Target, an RNase H type-1 domain-containing protein from Brassiceae: MSLQTPTPFVTCKTGAAWNKSSNKAGLAWVFIEITDAKKNQGSMTQDLVTSPLIAEALALRSGLVSAADMNLTQIHIFSDNSTLIRAINNDMQIKEIYEIITNIQQIASAFVDISFSHLSRNFNSEADTLAKNAIATLVVSDPLMRGTWT

Starting nanobody, numbered sequentially along its chain: QVQLQESGGGLVQAGGSLRLSCAASGRTLSIYAIGWFRQAPGKEREFVAAIKWNLPITKYVDSVKGRFTISRDNSKNTVYLEMNSLKPEDTAVYYCGAGTVGRSRWEEPENYNYWGQGTQVTVSS

Computed backbone of the complex, before any changes:
Amino acid sequence: MSLQTPTPFVTCKTGAAWNKSSNKAGLAWVFIEITDAKKNQGSMTQDLVTSPLIAEALALRSGLVSAADMNLTQIHIFSDNSTLIRAINNDMQIKEIYEIITNIQQIASAFVDISFSHLSRNFNSEADTLAKNAIATLVVSDPLMRGTWT
Amino acid sequence: QVQLQESGGGLVQAGGSLRLSCAASGRTLSIYAIGWFRQAPGKEREFVAAIKWNLPITKYVDSVKGRFTISRDNSKNTVYLEMNSLKPEDTAVYYCGAGTVGRSRWEEPENYNYWGQGTQVTVSS
């Protein structure tokens, strides 16, 4: 086995849904070329999220961490948040997400080949839906929100 | 912010050798790819060689393979381009660039965020 045998390229689309009233976010990621339904997507919720930009950055990091956990070495990562993609690619210091982007860059540096690209929202519907479903489930299960659920 | 400074250019006879240096300051280079490009008068800036700092994976344009070697020295925060068997067609201003690793098309100069001022290499026949 060679020391640097790259895995095939995969595509990862990421998305987030932010609930301003609860300061919570649904985070989601989808791997296109992976056919195993147990591995080809994921979602989670995150507490204490104070902006949609933070939510999108966390979703992208979660997709990247999932790729690293699967020992992928070559990946194309997409977000429909152009501010996030510009910050990553142009080495911009946006205070709100600076620590998240630093962590993304550190994880990315271990990949043989990686790219971060903007994707039109029209082509990101699966990740957006997964993120919305994650936060919708959380709202229903929240004891403070059950009395107001319709 | 990364600042880059090239050195080591000069005049050399065909068949000779030069070593270019690209010294970097600012942020840690572990998150960057470092590339060498060259530009002859009236031509576009062309890719020569690149190294991904953290995984020292290298790439070369075909016309320099076997003659040029790109390397790094972590302790000096410096990338080198060792040029052997130089030809008159290697005459150009050589630039080093740094781009984040997420811009994976290392042959494309638009994927580099920081550039040095350039160093002239002239190969006489």

All structures and effects on binding described here were computed rather than measured, and may be mistaken.

## Candidate 1

I31V/Y32H/N113K was predicted to bind much more weakly than the starting design. The binder's Ile31 had rested against target Gln105, Tyr32 had hydrogen-bonded to target Asp91, and Asn113 to the backbone of target Asn89. The variant had no reliable binding pose, so the responsible substitution could not be identified.

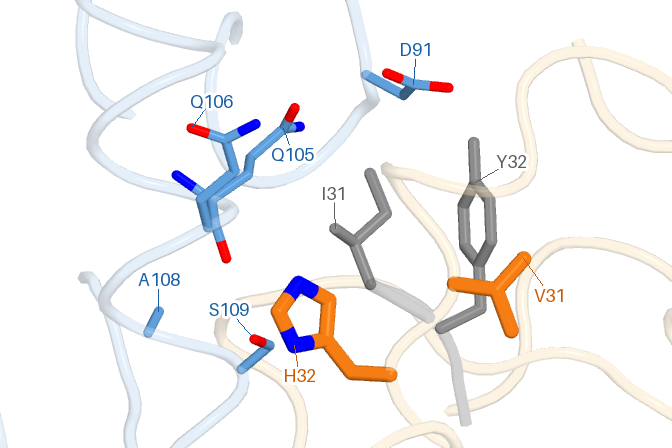
Y32H and I31V near target Asp91 and Gln105, with old side chains gray, new ones orange and target residues blue. The close-ups each come from a single predicted structure, whose polar contacts are dashed; the text follows the consensus of the predictions, so the two can differ.

## Candidate 2

P56D, in CDR2, was expected to help and became the running best. Neither proline nor aspartate touched the target consistently, but the binder's Arg27 gained packing against target Tyr98, and its Thr100 against target Gln105. Replacing the rigid proline may have let the nanobody settle differently.

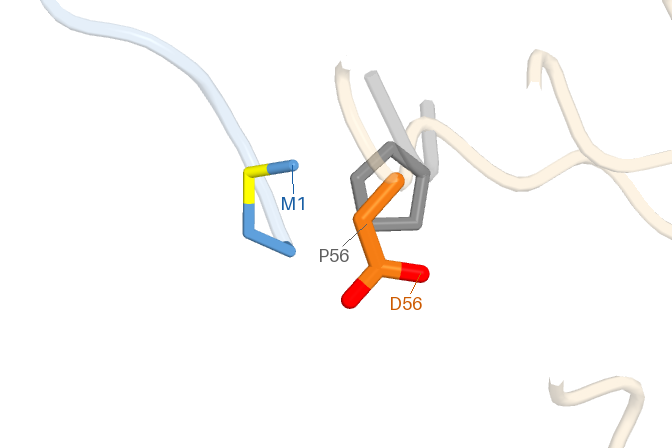
P56D with target Met1.

## Candidate 3

N54H/L55Q/T100H was far inferior to the running best by the score. The binder's Asn54 had hydrogen-bonded to target Ser109, Leu55 had covered target Ala110 and Val112, and Thr100 had lain against target Asn89, Asp91 and Gln105. No dependable pose remained. Bulky histidines may have crowded these sites, or polar glutamine may have suited the nonpolar patch poorly.

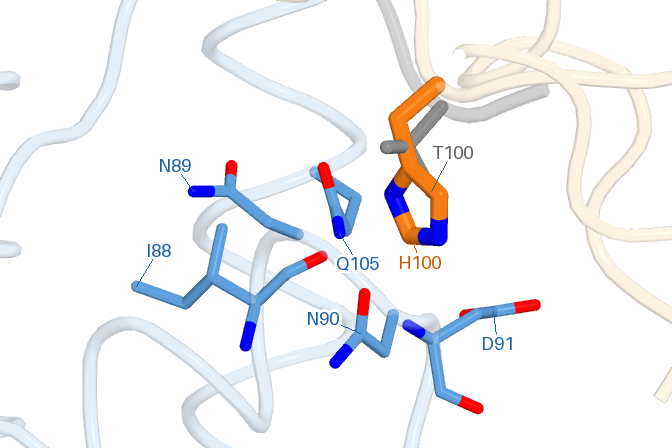
T100H, laid onto the earlier pose, near target Asn89, Asp91 and Gln105.

## Candidate 4

R27N was expected to hurt greatly. In CDR1, Arg27 had formed a salt bridge with target Asp91 and had both packed against and hydrogen-bonded to target Tyr98. The variant could not be placed with confidence, plausibly because asparagine has neither the charge nor the reach of arginine.

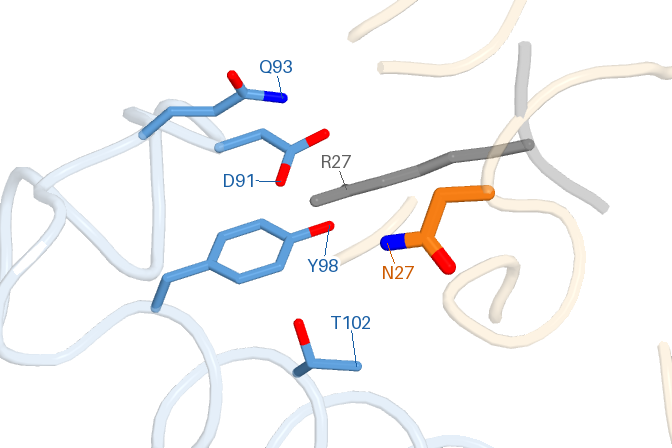
R27N near target Asp91 and Tyr98.

## Candidate 5

With T28I/D56P/G99H, predicted binding became much weaker. None of the replaced binder residues had a persistent target contact, yet the pose became uncertain. The candidate reversed the favorable P56D, but its other substitutions could also have disturbed the loops.

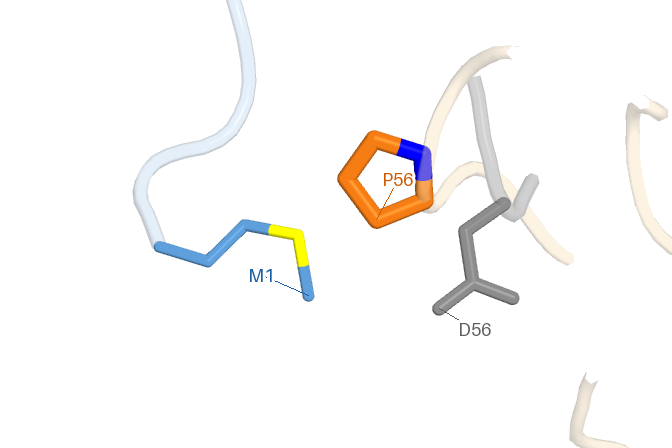
D56P with target Met1.

## Candidate 6

R105G, in CDR3, was predicted to bind far more weakly. Neither residue engaged the target steadily, but packing disappeared elsewhere: binder Arg27 against target Tyr98, Tyr32 against target Asp91, and Thr100 against target Gln105. Flexible glycine may have loosened a loop that arginine had supported.

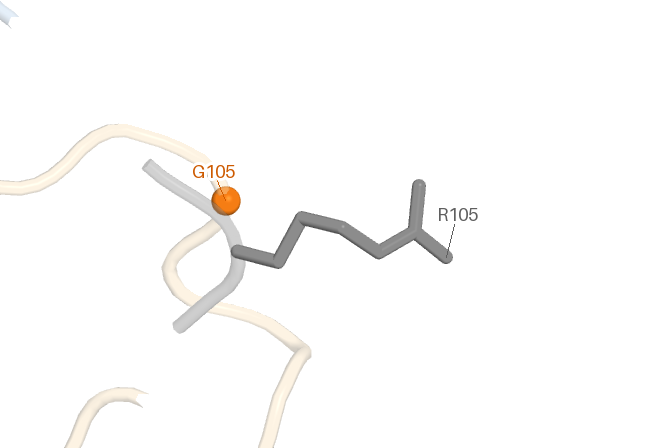
R105G, with no target residue near enough to draw.

## Candidate 7

By the score, I31N/K52W was greatly inferior. The binder's Ile31 had packed against target Gln105 and Gln106, while Lys52 had hydrogen-bonded to the backbone of target Phe111 and Val112. No trustworthy pose emerged. Lysine's slender, charged side chain suits backbone carbonyls, a role tryptophan would probably fill poorly, although I31N may have contributed.

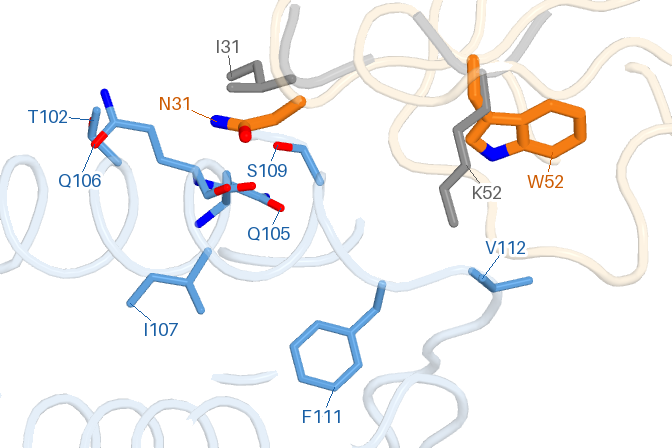
I31N and K52W, laid onto the earlier pose, near target Gln105, Gln106, Phe111 and Val112.

## Candidate 8

I31H/K52I/R103T was predicted to bind more weakly, and the nanobody adopted a different pose. The binder's Arg103 had hydrogen-bonded to target Asn90 and the backbone of Asn89. Thr103 instead bonded to target His118 and Ser120 and leaned on Phe123, while binder His31 and Ile52 met target Phe9 and Phe78, respectively. The new contacts apparently did not compensate for the old.

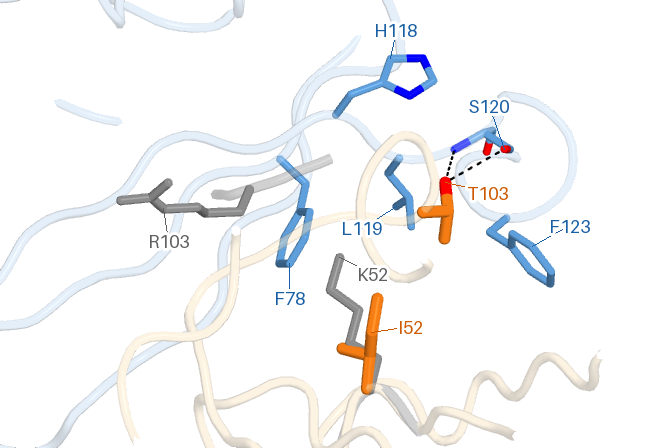
R103T and K52I, with the old binder laid onto the new pose, near target Phe78, His118, Ser120 and Phe123.

## Candidate 9

R27Y was expected to hurt badly, and it yielded no reliable pose. Tyrosine can pack and form hydrogen bonds, but cannot reproduce the salt bridge to target Asp91. Together with R27N, this suggested that binder position 27 needed a long, positively charged side chain.

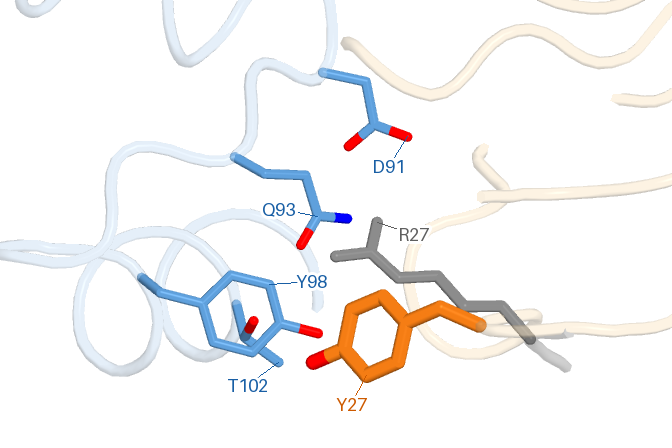
R27Y, laid onto the earlier pose, near target Asp91 and Tyr98.

## Candidate 10

L55F was predicted to bind much more weakly. The binder's Leu55 had fitted against target Ala110 and Val112, whereas phenylalanine left the pose unresolved. Since both residues are hydrophobic, shape probably mattered: this patch seemed to suit a branched aliphatic chain better than a broad ring.

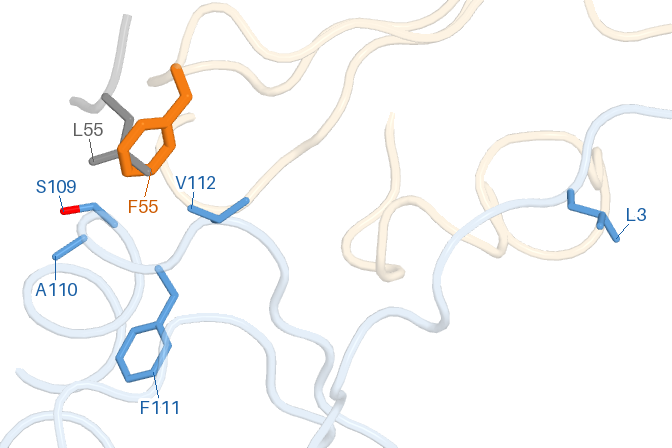
L55F near target Ala110 and Val112.

## Candidate 11

I31N/D56G/I57H proved far inferior by the score. The binder's Asn31 kept the contact with target Gln105 but not Gln106, His57 lay against target Val112 as isoleucine had, and Gly56 made no steady contact. Binder Arg27 also lost target Tyr98, and Leu55 lost target Val112. Poorer packing may explain the decline, though no single substitution could be blamed.

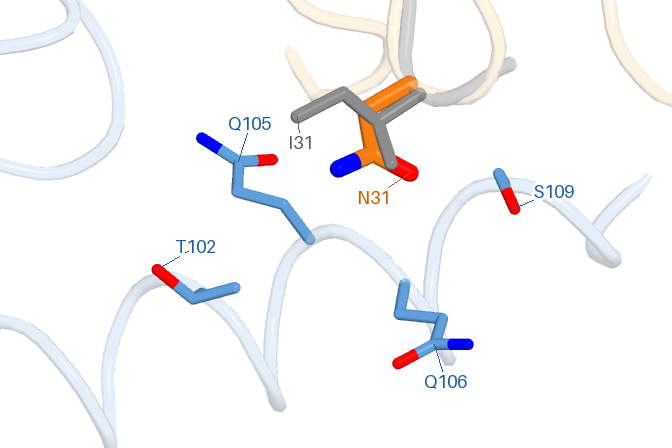
I31N near target Gln105 and Gln106.

## Candidate 12

T100V/V101P/E108I, all in CDR3, was predicted to bind much more tightly and became the running best. The binder's Val100 gave up threonine's hydrogen bond to the backbone of target Asn89 and its contact with Gln105, packing instead against Asn89 and Asp91. Pro101 retained valine's contacts with target Ala108 and Ser109 and added Gln105. Binder position 108 had no steady contact before or after.

Elsewhere, binder Ile31 gained target Ser109, while Arg27 lost target Tyr98 and Tyr32 stopped packing against target Asp91. Compact nonpolar side chains and a proline-stiffened loop may have fitted the target's helical surface better, but the substitutions were not tested separately.

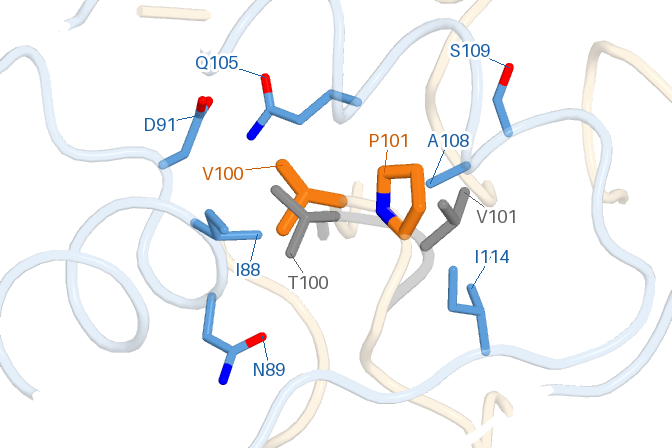
T100V and V101P near target Asn89, Asp91, Gln105, Ala108 and Ser109.

## Candidate 13

R103N/N113K/Y114F was expected to hurt severely. The binder's Arg103 and Asn113 had hydrogen-bonded to the backbone of target Asn89, and Arg103 also to Asn90, but their replacements only grazed the surface. Binder Phe114 still packed against target Asp91, though without tyrosine's hydrogen-bonding hydroxyl. The collective loss of these polar links was the likely cause.

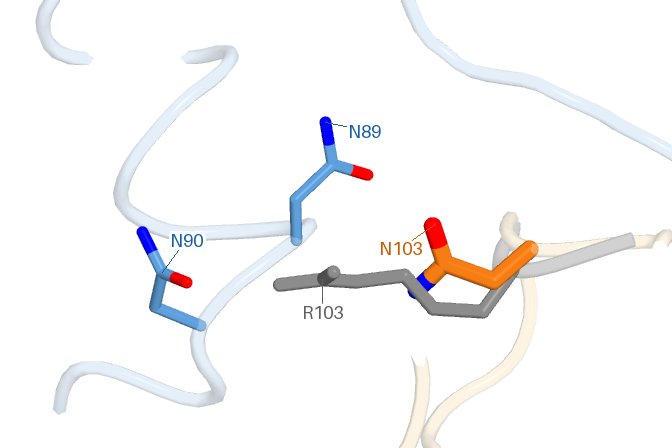
R103N near target Asn89 and Asn90.

## Candidate 14

Y32F/G99K was superior by the score and was carried forward as the running best. The binder's Phe32 lost tyrosine's hydrogen bond to target Asp91, and neither it nor Lys99 held a steady contact. However, a backbone-to-backbone hydrogen bond appeared between binder Gly102 and Phe116, in a target strand. A subtle repositioning of CDR3 may have outweighed the lost bond.

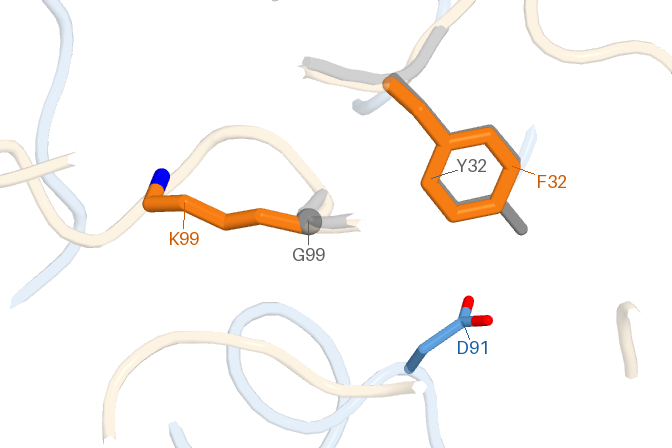
Y32F and G99K near target Asp91.

## Candidate 15

For N54D/R103F, much weaker binding was predicted, and the pose shifted. The binder's Asn54 had hydrogen-bonded to both the side chain and backbone of target Ser109, and Arg103 to target Asn89 and Asn90. Neither replacement kept a lasting contact, perhaps because neither side chain normally donates hydrogen bonds. Binder Ile31, Lys52 and Gly102 also lost target Ser109, Val112 and Phe116, respectively.

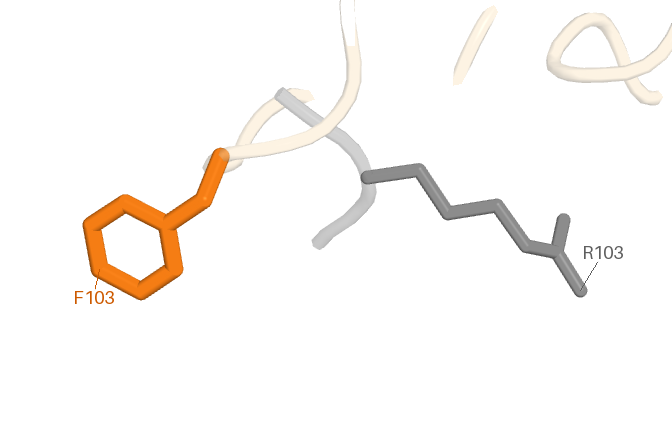
R103F, with the old binder laid onto the new pose and no target residue near enough to draw.

## Candidate 16

K52I/V100T was expected to hurt considerably and produced no credible pose. Isoleucine could not replace the hydrogen bond from binder Lys52 to the backbone of target Val112, and threonine returned a hydroxyl to where Val100 had packed against target Asn89 and Asp91. Threonine had been tolerated earlier, which cast more suspicion on K52I without proving it responsible.

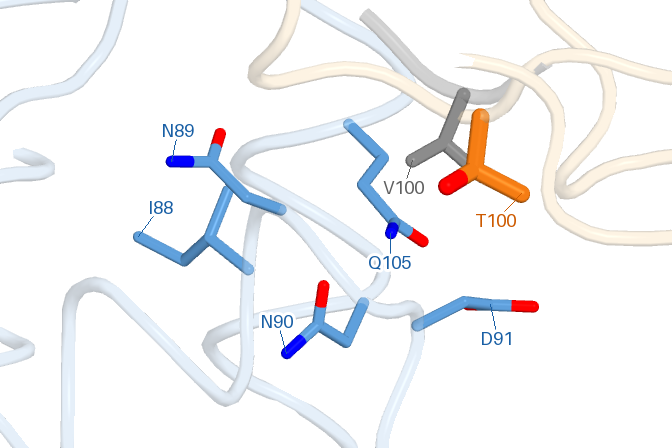
V100T, laid onto the earlier pose, near target Asn89 and Asp91.

## Candidate 17

I57S/P101L/R103H was predicted to bind far more weakly. The binder's Ser57 lost isoleucine's contact with target Val112, Leu101 kept target Ser109 but not Ala108, and His103 merely brushed target Asn89 and Ile114. Binder Asn113 also lost its bond to target Asn89, and packing by Ile31 and Tyr114 diminished. The interface appeared to have loosened across all three loops.

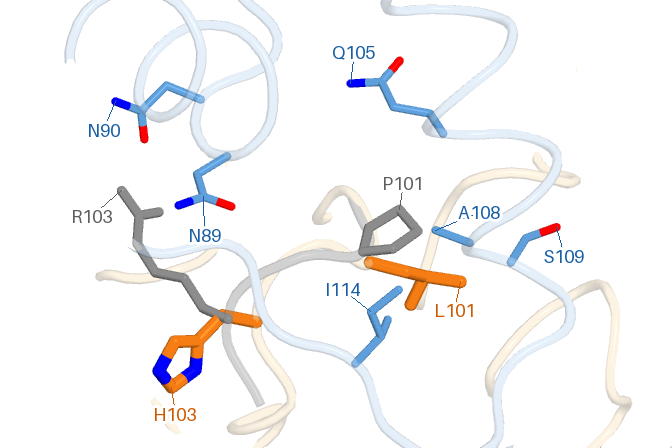
P101L and R103H near target Asn89, Asn90, Ala108 and Ser109.

## The final design

The best design overall was candidate 14, carrying Y32F/P56D/G99K/T100V/V101P/E108I. It had a confidently modelled interface and was predicted to bind much more tightly than the starting nanobody.

Final sequence: QVQLQESGGGLVQAGGSLRLSCAASGRTLSIFAIGWFRQAPGKEREFVAAIKWNLDITKYVDSVKGRFTISRDNSKNTVYLEMNSLKPEDTAVYYCGAKVPGRSRWEIPENYNYWGQGTQVTVSS

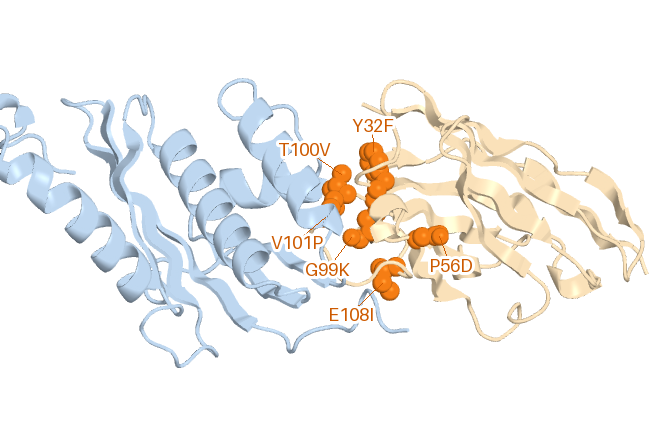
The final complex, with the target pale blue, the binder pale orange and the substituted side chains as orange spheres.

## What the target asked of a binder

Around target Asn89, Asn90 and Asp91, the predictions favored polar partners. Binder Arg27 supplied a positive charge for Asp91, and Tyr114 a hydroxyl and ring. Arg103 and Asn113 hydrogen-bonded to the Asn89 backbone, with Arg103 also reaching Asn90.

Along target Gln105 to Val112, they favored aliphatic side chains at binder positions 31, 55 and 57, beside the hydrogen-bond donors Lys52 and Asn54. In CDR3, the favored combination included compact Val100 and Pro101, while Gly102 and Ser104 bonded to the target strand at Phe116 and Asp113.

The predictions argued most directly against neutral replacements for binder Arg27, phenylalanine at position 55 and glycine in place of Arg105. Replacing Ile31, Lys52, Asn54 or Arg103 was also disfavored, though only ever in combination with other substitutions. Finally, the preference for Asp56 and Arg105 suggested that binder residues without steady target contacts could matter too, probably by shaping the loops that carried the interface.